# Side-chain swaps in an antibody Fv against a killer toxin-like crystallin domain

The starting design is an antibody Fv that sits mainly on the loops of its target, a Streptomyces killer toxin-like beta/gamma crystallin domain-containing protein from Streptosporangiaceae. All structures and outcomes here are computed predictions, not measurements of binding.

Target sequence: MAAAALAVGAGVTVLPAAPAWAANSECTVQNFWTTCSTGNLSAVNGWIEVTTFESYIGNPLCDASEIRWKVVDATNGHVVGRGTGATNRWRISGLTNSYYGRLDNCPRMTIRIHNS

Starting design: VH: DVQLQESGPSLVKPSQTLSLTCSVTGDSITSNLWSWIRKFPGNRLEYMGYVNFSGKTLYNPSLKSRISITRDTSKNQYYLDLNSVTTEDTATYYCANGSLQYWGQGTLVTVSA VL: DIVLTQSPATLSVTPGNSVSLSCRASQSVSNDLHWYQQKSHESPRLLIKAASTLMSGIPSRFSGSGSGTDFTLSINSVETEDFGMYFCQQSYGDFATFGGGTKLEIK

Backbone model:
Amino acid sequence: MAAAALAVGAGVTVLPAAPAWAANSECTVQNFWTTCSTGNLSAVNGWIEVTTFESYIGNPLCDASEIRWKVVDATNGHVVGRGTGATNRWRISGLTNSYYGRLDNCPRMTIRIHNS
Amino acid sequence: DVQLQESGPSLVKPSQTLSLTCSVTGDSITSNLWSWIRKFPGNRLEYMGYVNFSGKTLYNPSLKSRISITRDTSKNQYYLDLNSVTTEDTATYYCANGSLQYWGQGTLVTVSA
Amino acid sequence: DIVLTQSPATLSVTPGNSVSLSCRASQSVSNDLHWYQQKSHESPRLLIKAASTLMSGIPSRFSGSGSGTDFTLSINSVETEDFGMYFCQQSYGDFATFGGGTKLEIK
């Protein structure tokens, strides 16, 4: 079940309280910067899903096809998933730990990770 | 650790092209955005433009007809060419990454007859 | 162009006192406003990104606040190493612009 998102990170406003079973974390890359990392999120249902998208229409610095993202196990530093381009709730299964998402390339792009 | 270093002539004659090189170490030129900035006498900073990781450029409109920023990925370098210079182009020129966190030491270029 | 107006142009302070430097944008830049220090014969040094995020290695006496059009850099208990030029820079638009700077000098 998708629920209201909680966003945590530099420059991100914390949204109103969501149900305890609904959790996400996101970051948006500052203009002229290339990277951001989300907060950590426990894979409480055995998976993490990834959403990436363009936060600024008409971005002159890159387009959504150039997004490079990864999900990293915060407990050991292993990359458990990676991809390119915009995606919507791409599921990574078989997970038991705490994870963060990261963008590596594109200003004004957002990564959101979900555990529910 | 990312390091940038500018190189090129310190004196250029009016109407000629000012050409500078930025050598980058500690990062691949294709993994970031790369900028040129200049500081005029009197401490005014001007952002000149960038080249991004895919080779696209964006230039300050005030320089658009005169400026070219290019790169050579095999040498891990990027370049500034500024055409038709005048004495008003005398400045310290800096290379920097896109977020302007990492800067070169700067090189003073004087435009004089 | 997004114009950044810094005030005052020169600020004289006795070491140990606290100061605030102002940067005003001609239009909203959200939190895409950054602060730099530049000492004589050195390159600019990024102090604060995104209005309020202190960069690693910058002393905690520096802090930033504001959003939209009005931004402040604060230095609590100024030290002699803090004297020099301070610039704000916006990254909201398609290309960066800088403020005219504030010179922080010993009183």

Binder residues carry HC (heavy chain) or LC (light chain), and numbering is sequential along each chain. HC CDR-H2 lies against target L61, C62 and E66, while CDR-H3 meets target F32 and W33. LC CDR-L3 hydrogen bonds through its backbone to target N31 and R108 and touches target P60.

## Round 1: HC S99L + LC F95I

HC S99L + LC F95I is expected to hurt. HC S99 forms a backbone hydrogen bond with target F32 and rests on W33, while LC F95 only grazes target F32. The variant has no reliable pose, so crowding by the larger leucine is only a guess.

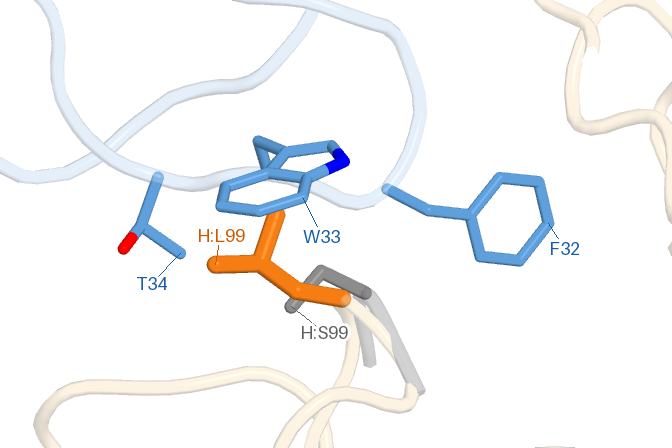
HC S99L near target F32, W33 and T34, with the variant laid onto the earlier pose (old side chain gray, new orange, target blue). These views use one predicted model apiece and draw its polar contacts as dashes; the text counts only contacts that most of the models share.

## Round 2: HC G98Y + LC D32I

The predicted effect of HC G98Y + LC D32I is negative, and again the pose is uncertain. Tyrosine may not fit where HC G98 brushes target F32, and isoleucine cannot replace the hydrogen bond from LC D32 to target Q30. The starting design remains the running best.

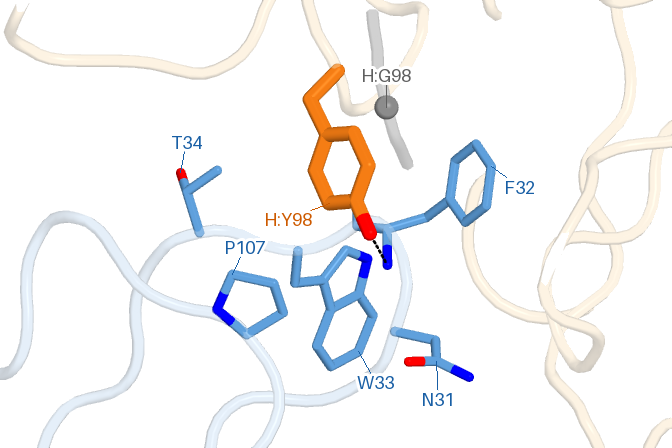
HC G98Y near target N31, F32, W33, T34 and P107.

## Round 3: HC S99A + LC A96Q

HC S99A + LC A96Q is expected to help and becomes the running best. HC A99 keeps the serine's contacts with target F32 and W33, so these need no hydroxyl. LC Q96 packs against target F32, which alanine hardly reached. This added packing may outweigh the loss of a hydrogen bond between HC S54 and target E66.

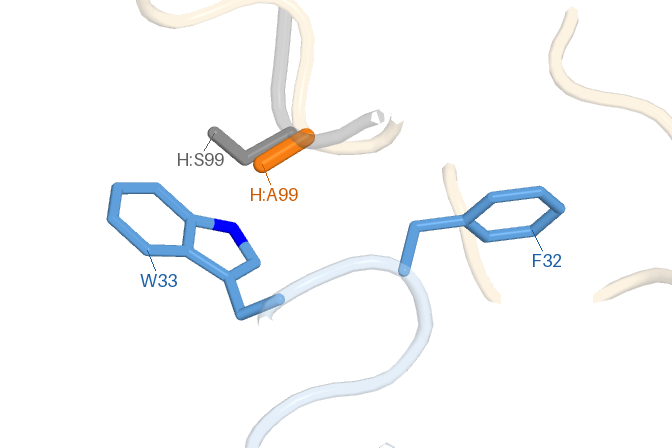
HC S99A beside target F32 and W33.

## Round 4: HC Y50M + LC D94Y

For HC Y50M + LC D94Y, the predicted effect is positive, and both swaps are carried forward. HC M50 keeps target L61 but gives up F32. In CDR-L3, LC D94 touched only target P60, whereas tyrosine spreads across target N31, F32, N59, P60, L61 and R108 and hydrogen bonds to R108. A broad ring with a polar tip plausibly suits this mixed surface.

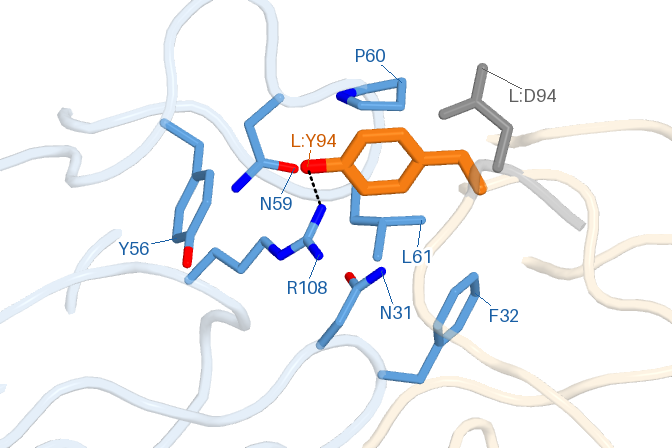
LC D94Y among target N31, F32, Y56, N59, P60, L61 and R108.

## Round 5: HC L58N

HC L58N has a neutral predicted effect and is not kept. Asparagine lies against target P60 and L61 as leucine did, suggesting that this contact does not require a hydrophobic side chain.

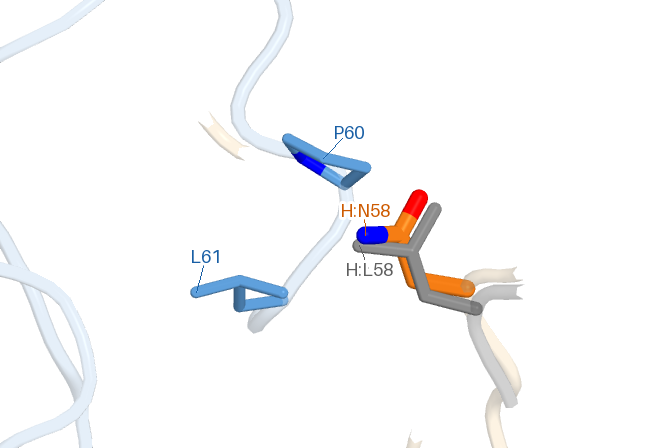
HC L58N beside target P60 and L61.

## Round 6: HC L33I + HC K56R + LC Y94D

HC L33I + HC K56R + LC Y94D is expected to make little difference, so the running best stands. LC D94 retreats to target P60, and HC I33 keeps target P107 but loses T34. HC R56 retains the lysine's salt bridge to target D63, adds one to E66 and packs on L61 and C62. These gains may offset the missing tyrosine.

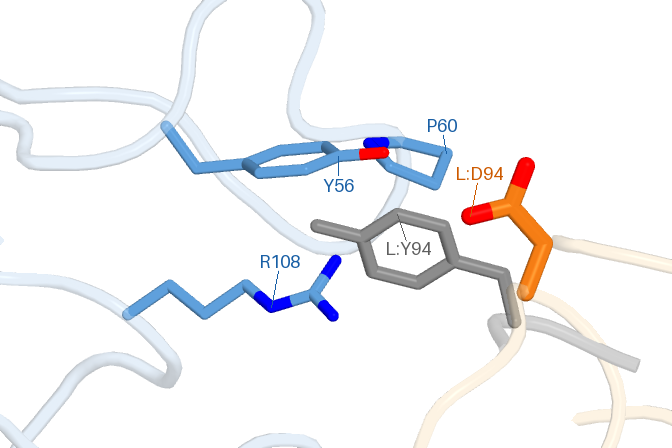
LC Y94D near target Y56, P60 and R108, with the old binder laid onto the new pose.

## Round 7: HC M50Y + LC Y94D + LC Q96G

HC M50Y + LC Y94D + LC Q96G is expected to hurt and is dropped. HC Y50 regains target F32, but LC G96 scarcely reaches that ring, and LC D94 holds only target P60. The restored contact apparently cannot make up for a thinner CDR-L3 surface.

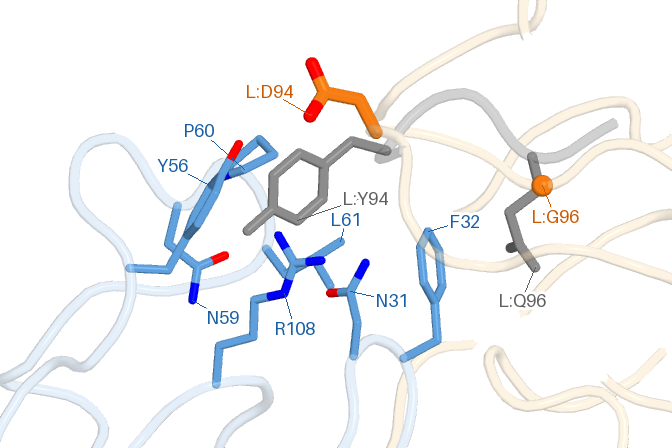
LC Y94D and LC Q96G near target N31, F32, Y56, N59, P60, L61 and R108.

## Round 8: LC H34Y + LC K49Q + LC F95T

The predicted effect of LC H34Y + LC K49Q + LC F95T is positive, giving a new running best. LC H34 merely skimmed target Q30, while tyrosine hydrogen bonds to target Q30 and W33 and packs on the tryptophan. Framework residue LC Q49 rests on target W33 as lysine did, and LC 95 makes no lasting contact before or after. The tyrosine is the likeliest contributor, though it is not tested alone.

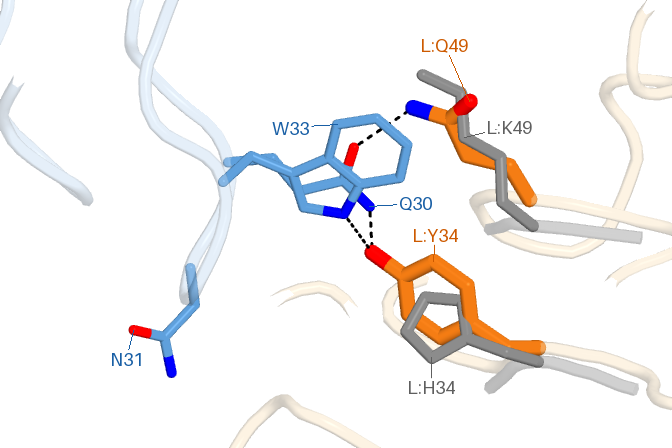
LC K49Q and LC H34Y near target Q30, N31 and W33.

## Round 9: HC F53S

HC F53S leaves predicted binding about the same and is not adopted. The phenylalanine covers target C62, E66, N105 and C106, while serine only brushes N105. The contacts do not explain why so much packing can go at so little cost.

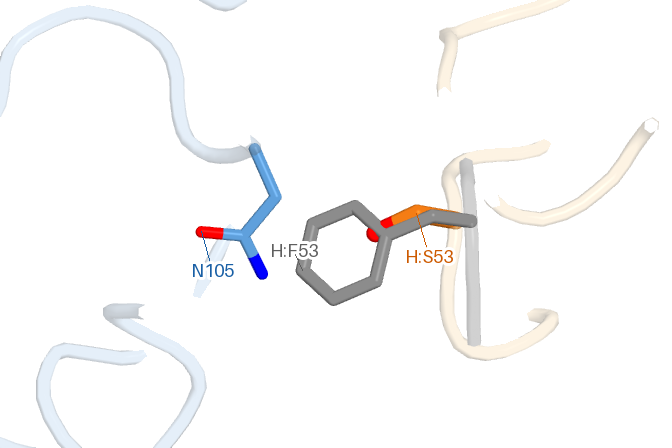
HC F53S beside target N105, with the old binder laid onto the new pose.

## Round 10: LC Y92Q + LC Y94L

LC Y92Q + LC Y94L is expected to hurt, and the running best is unchanged. The backbone hydrogen bond at LC 92 moves from target R108 to N31. LC L94 touches only target P60 and has no hydroxyl for R108. Both swaps thus let go of that arginine, and hydrophobicity alone seems a poor substitute for tyrosine.

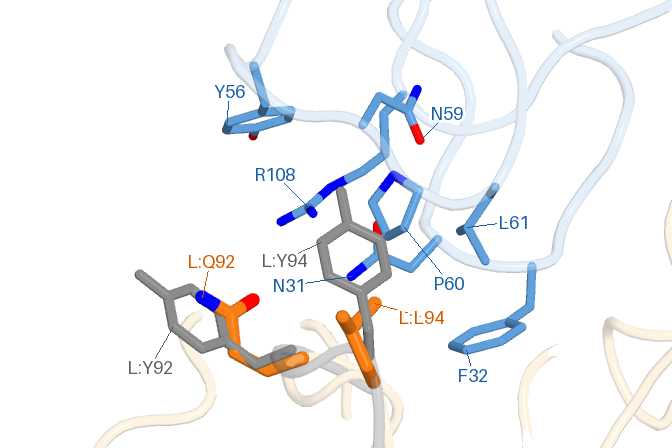
LC Y94L and LC Y92Q near target N31, F32, Y56, N59, P60, L61 and R108.

## Round 11: HC F53Y + HC K56N

With HC F53Y + HC K56N, the predicted effect is negative, so neither is kept. HC Y53 hydrogen bonds to target N105 and reaches P107 but leaves C62 and E66. HC N56 loses the lysine's light contacts around target D63. Since serine is tolerated at HC 53, removing the positive charge near this acidic residue may matter more.

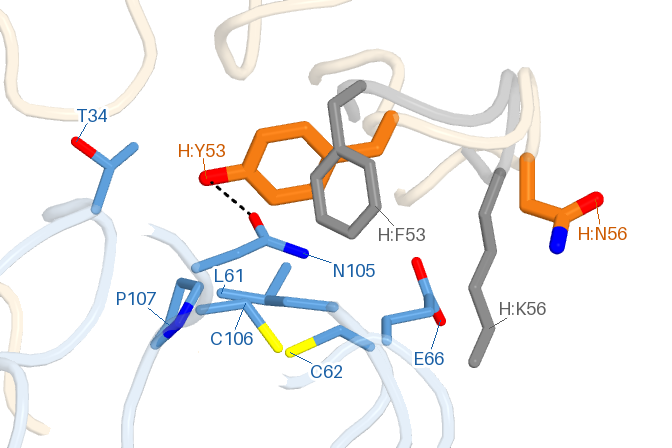
HC F53Y and HC K56N near target T34, L61, C62, E66, N105, C106 and P107.

## Round 12: HC L58N

On the current running best, HC L58N is expected to help and is carried forward. Asparagine keeps target L61 and releases P60. Nearby, HC Y47 gains target F32, LC Y94 trades target F32 for N59, and the LC G93 backbone hydrogen bonds to target N31. The same swap was neutral in round 5, so its benefit may depend on how the neighbors settle.

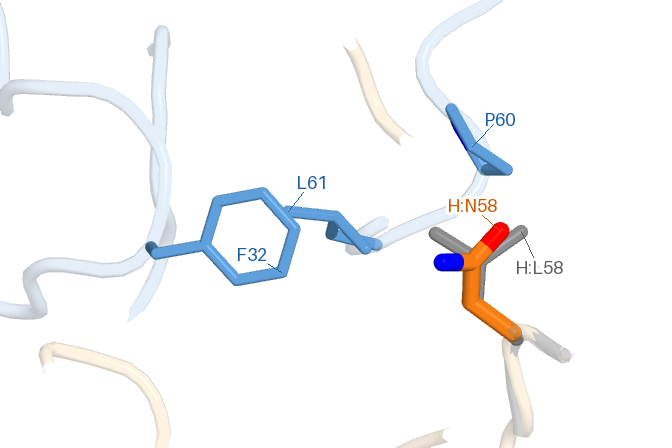
HC L58N near target F32, P60 and L61, with the old binder laid onto the new pose.

## Round 13: HC F53L + LC Y94D + LC Q96A

HC F53L + LC Y94D + LC Q96A is expected to hurt badly and is discarded. HC L53 retains only target N105 and LC D94 only target P60, though LC A96 still meets target F32. HC K56 also loses its salt bridge to target D63. Losing that bridge and the tyrosine together may explain the large drop.

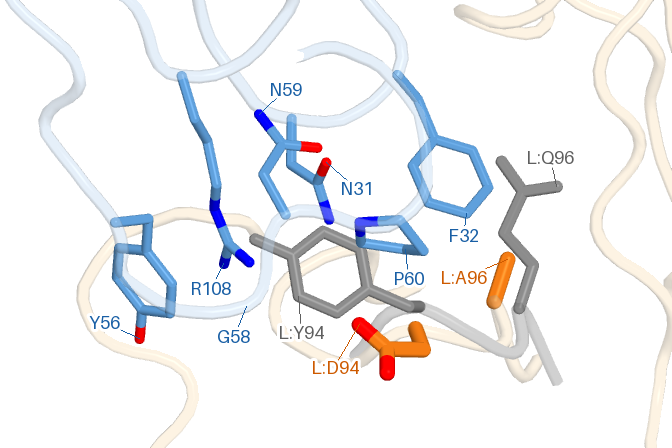
LC Y94D and LC Q96A near target N31, F32, Y56, G58, N59, P60 and R108.

## Round 14: HC L33I + LC Y94Q

The predicted effect of HC L33I + LC Y94Q is strongly negative, and the running best stays. HC I33 keeps target P107 and exchanges F32 for T34. LC Q94, although able to form hydrogen bonds, misses target R108 and touches only P60. It probably lacks the reach and flat face of tyrosine.

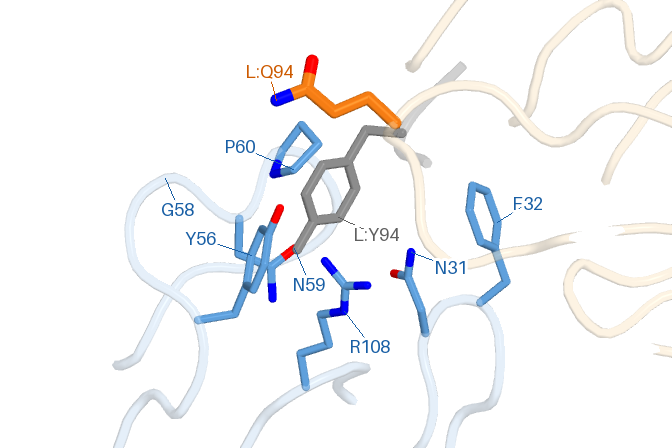
LC Y94Q near target N31, F32, Y56, G58, N59, P60 and R108.

## Round 15: HC N58L + LC D32S

HC N58L + LC D32S is expected to hurt and is set aside. Leucine shifts the HC 58 contact from target L61 to P60, and HC Y47 loses target F32. LC D32 forms a salt bridge with target R108 in the running best, which the short, uncharged serine cannot do. Either swap could contribute.

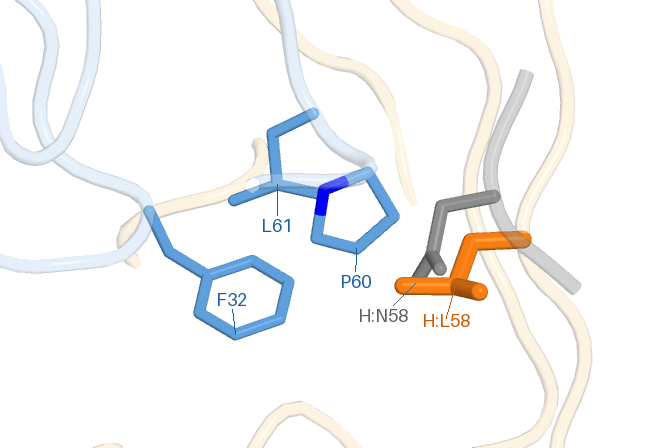
HC N58L near target F32, P60 and L61.

## Round 16: LC S91A + LC Q96F

LC S91A + LC Q96F has a negative predicted effect and is not retained. LC A91 preserves the backbone hydrogen bond to target N31, and LC F96 packs on target F32 as glutamine did. These unchanged contacts leave the decline unexplained.

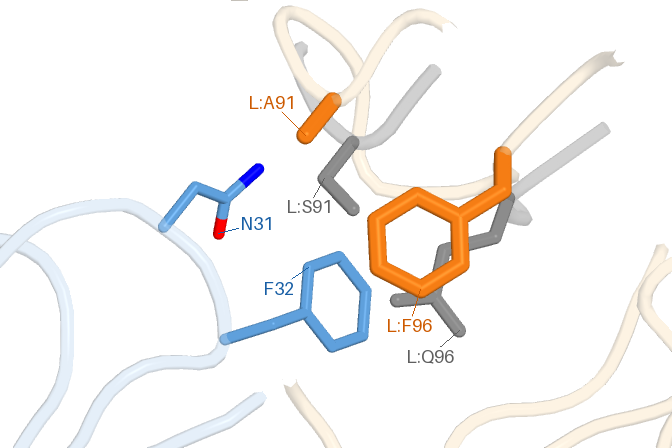
LC S91A and LC Q96F beside target N31 and F32.

## Round 17: LC Y34Q + LC Y94Q

LC Y34Q + LC Y94Q is expected to hurt severely and is rejected. LC Q34 hydrogen bonds to target Q30 but loses the tyrosine's packing and hydrogen bond with W33. LC Q94 again reaches only target P60. Polar groups alone apparently cannot stand in for these rings.

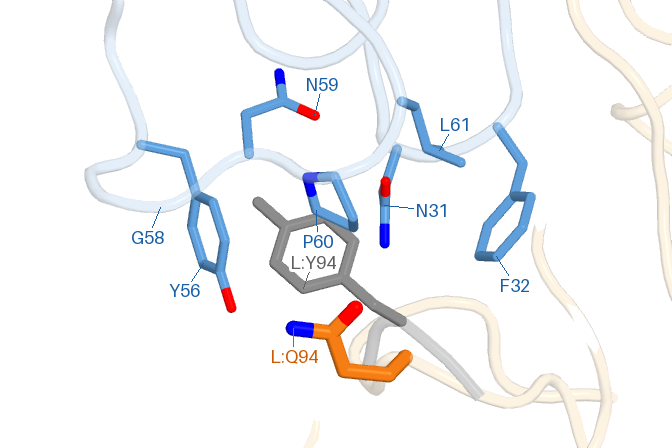
LC Y94Q near target N31, F32, Y56, G58, N59, P60 and L61.

## The final design

The best design overall comes from round 12 and carries HC Y50M + L58N + S99A and LC H34Y + K49Q + D94Y + F95T + A96Q. It is predicted to bind far better than the start, with a confidently modelled interface.

Final design: VH: DVQLQESGPSLVKPSQTLSLTCSVTGDSITSNLWSWIRKFPGNRLEYMGMVNFSGKTNYNPSLKSRISITRDTSKNQYYLDLNSVTTEDTATYYCANGALQYWGQGTLVTVSA VL: DIVLTQSPATLSVTPGNSVSLSCRASQSVSNDLYWYQQKSHESPRLLIQAASTLMSGIPSRFSGSGSGTDFTLSINSVETEDFGMYFCQQSYGYTQTFGGGTKLEIK

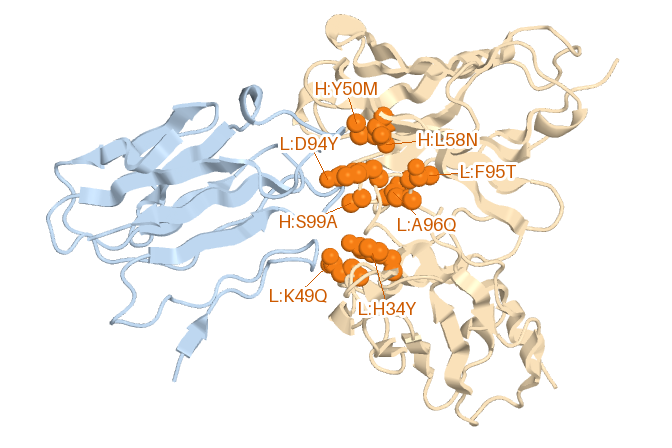
The final complex, with the target pale blue, the binder pale orange and side chains that differ from the start as orange spheres.

## What the target wants from a binder

The predictions favor tyrosines that both pack and hydrogen bond: LC Y94 across target N31, N59, P60, L61 and R108, and LC Y34 against target W33. Around target F32, they favor a small residue at HC 99 and glutamine at LC 96. They also favor complementary charges, with LC D32 facing target R108 and lysine or arginine at HC 56 facing target D63. Asparagine suits HC 58 beside target L61 in the final setting, and the CDR-L3 backbone supplies hydrogen bonds to target N31 and R108. HC 53 tolerates serine despite its lost packing.

The predictions disfavor aspartate, leucine or glutamine at LC 94, where the only replacement without a net cost comes alongside HC R56. Bulk at HC 98 or HC 99, phenylalanine at LC 96 and loss of either charge also appear in poorer designs. These swaps are all tested in combination, so their individual effects remain inferences.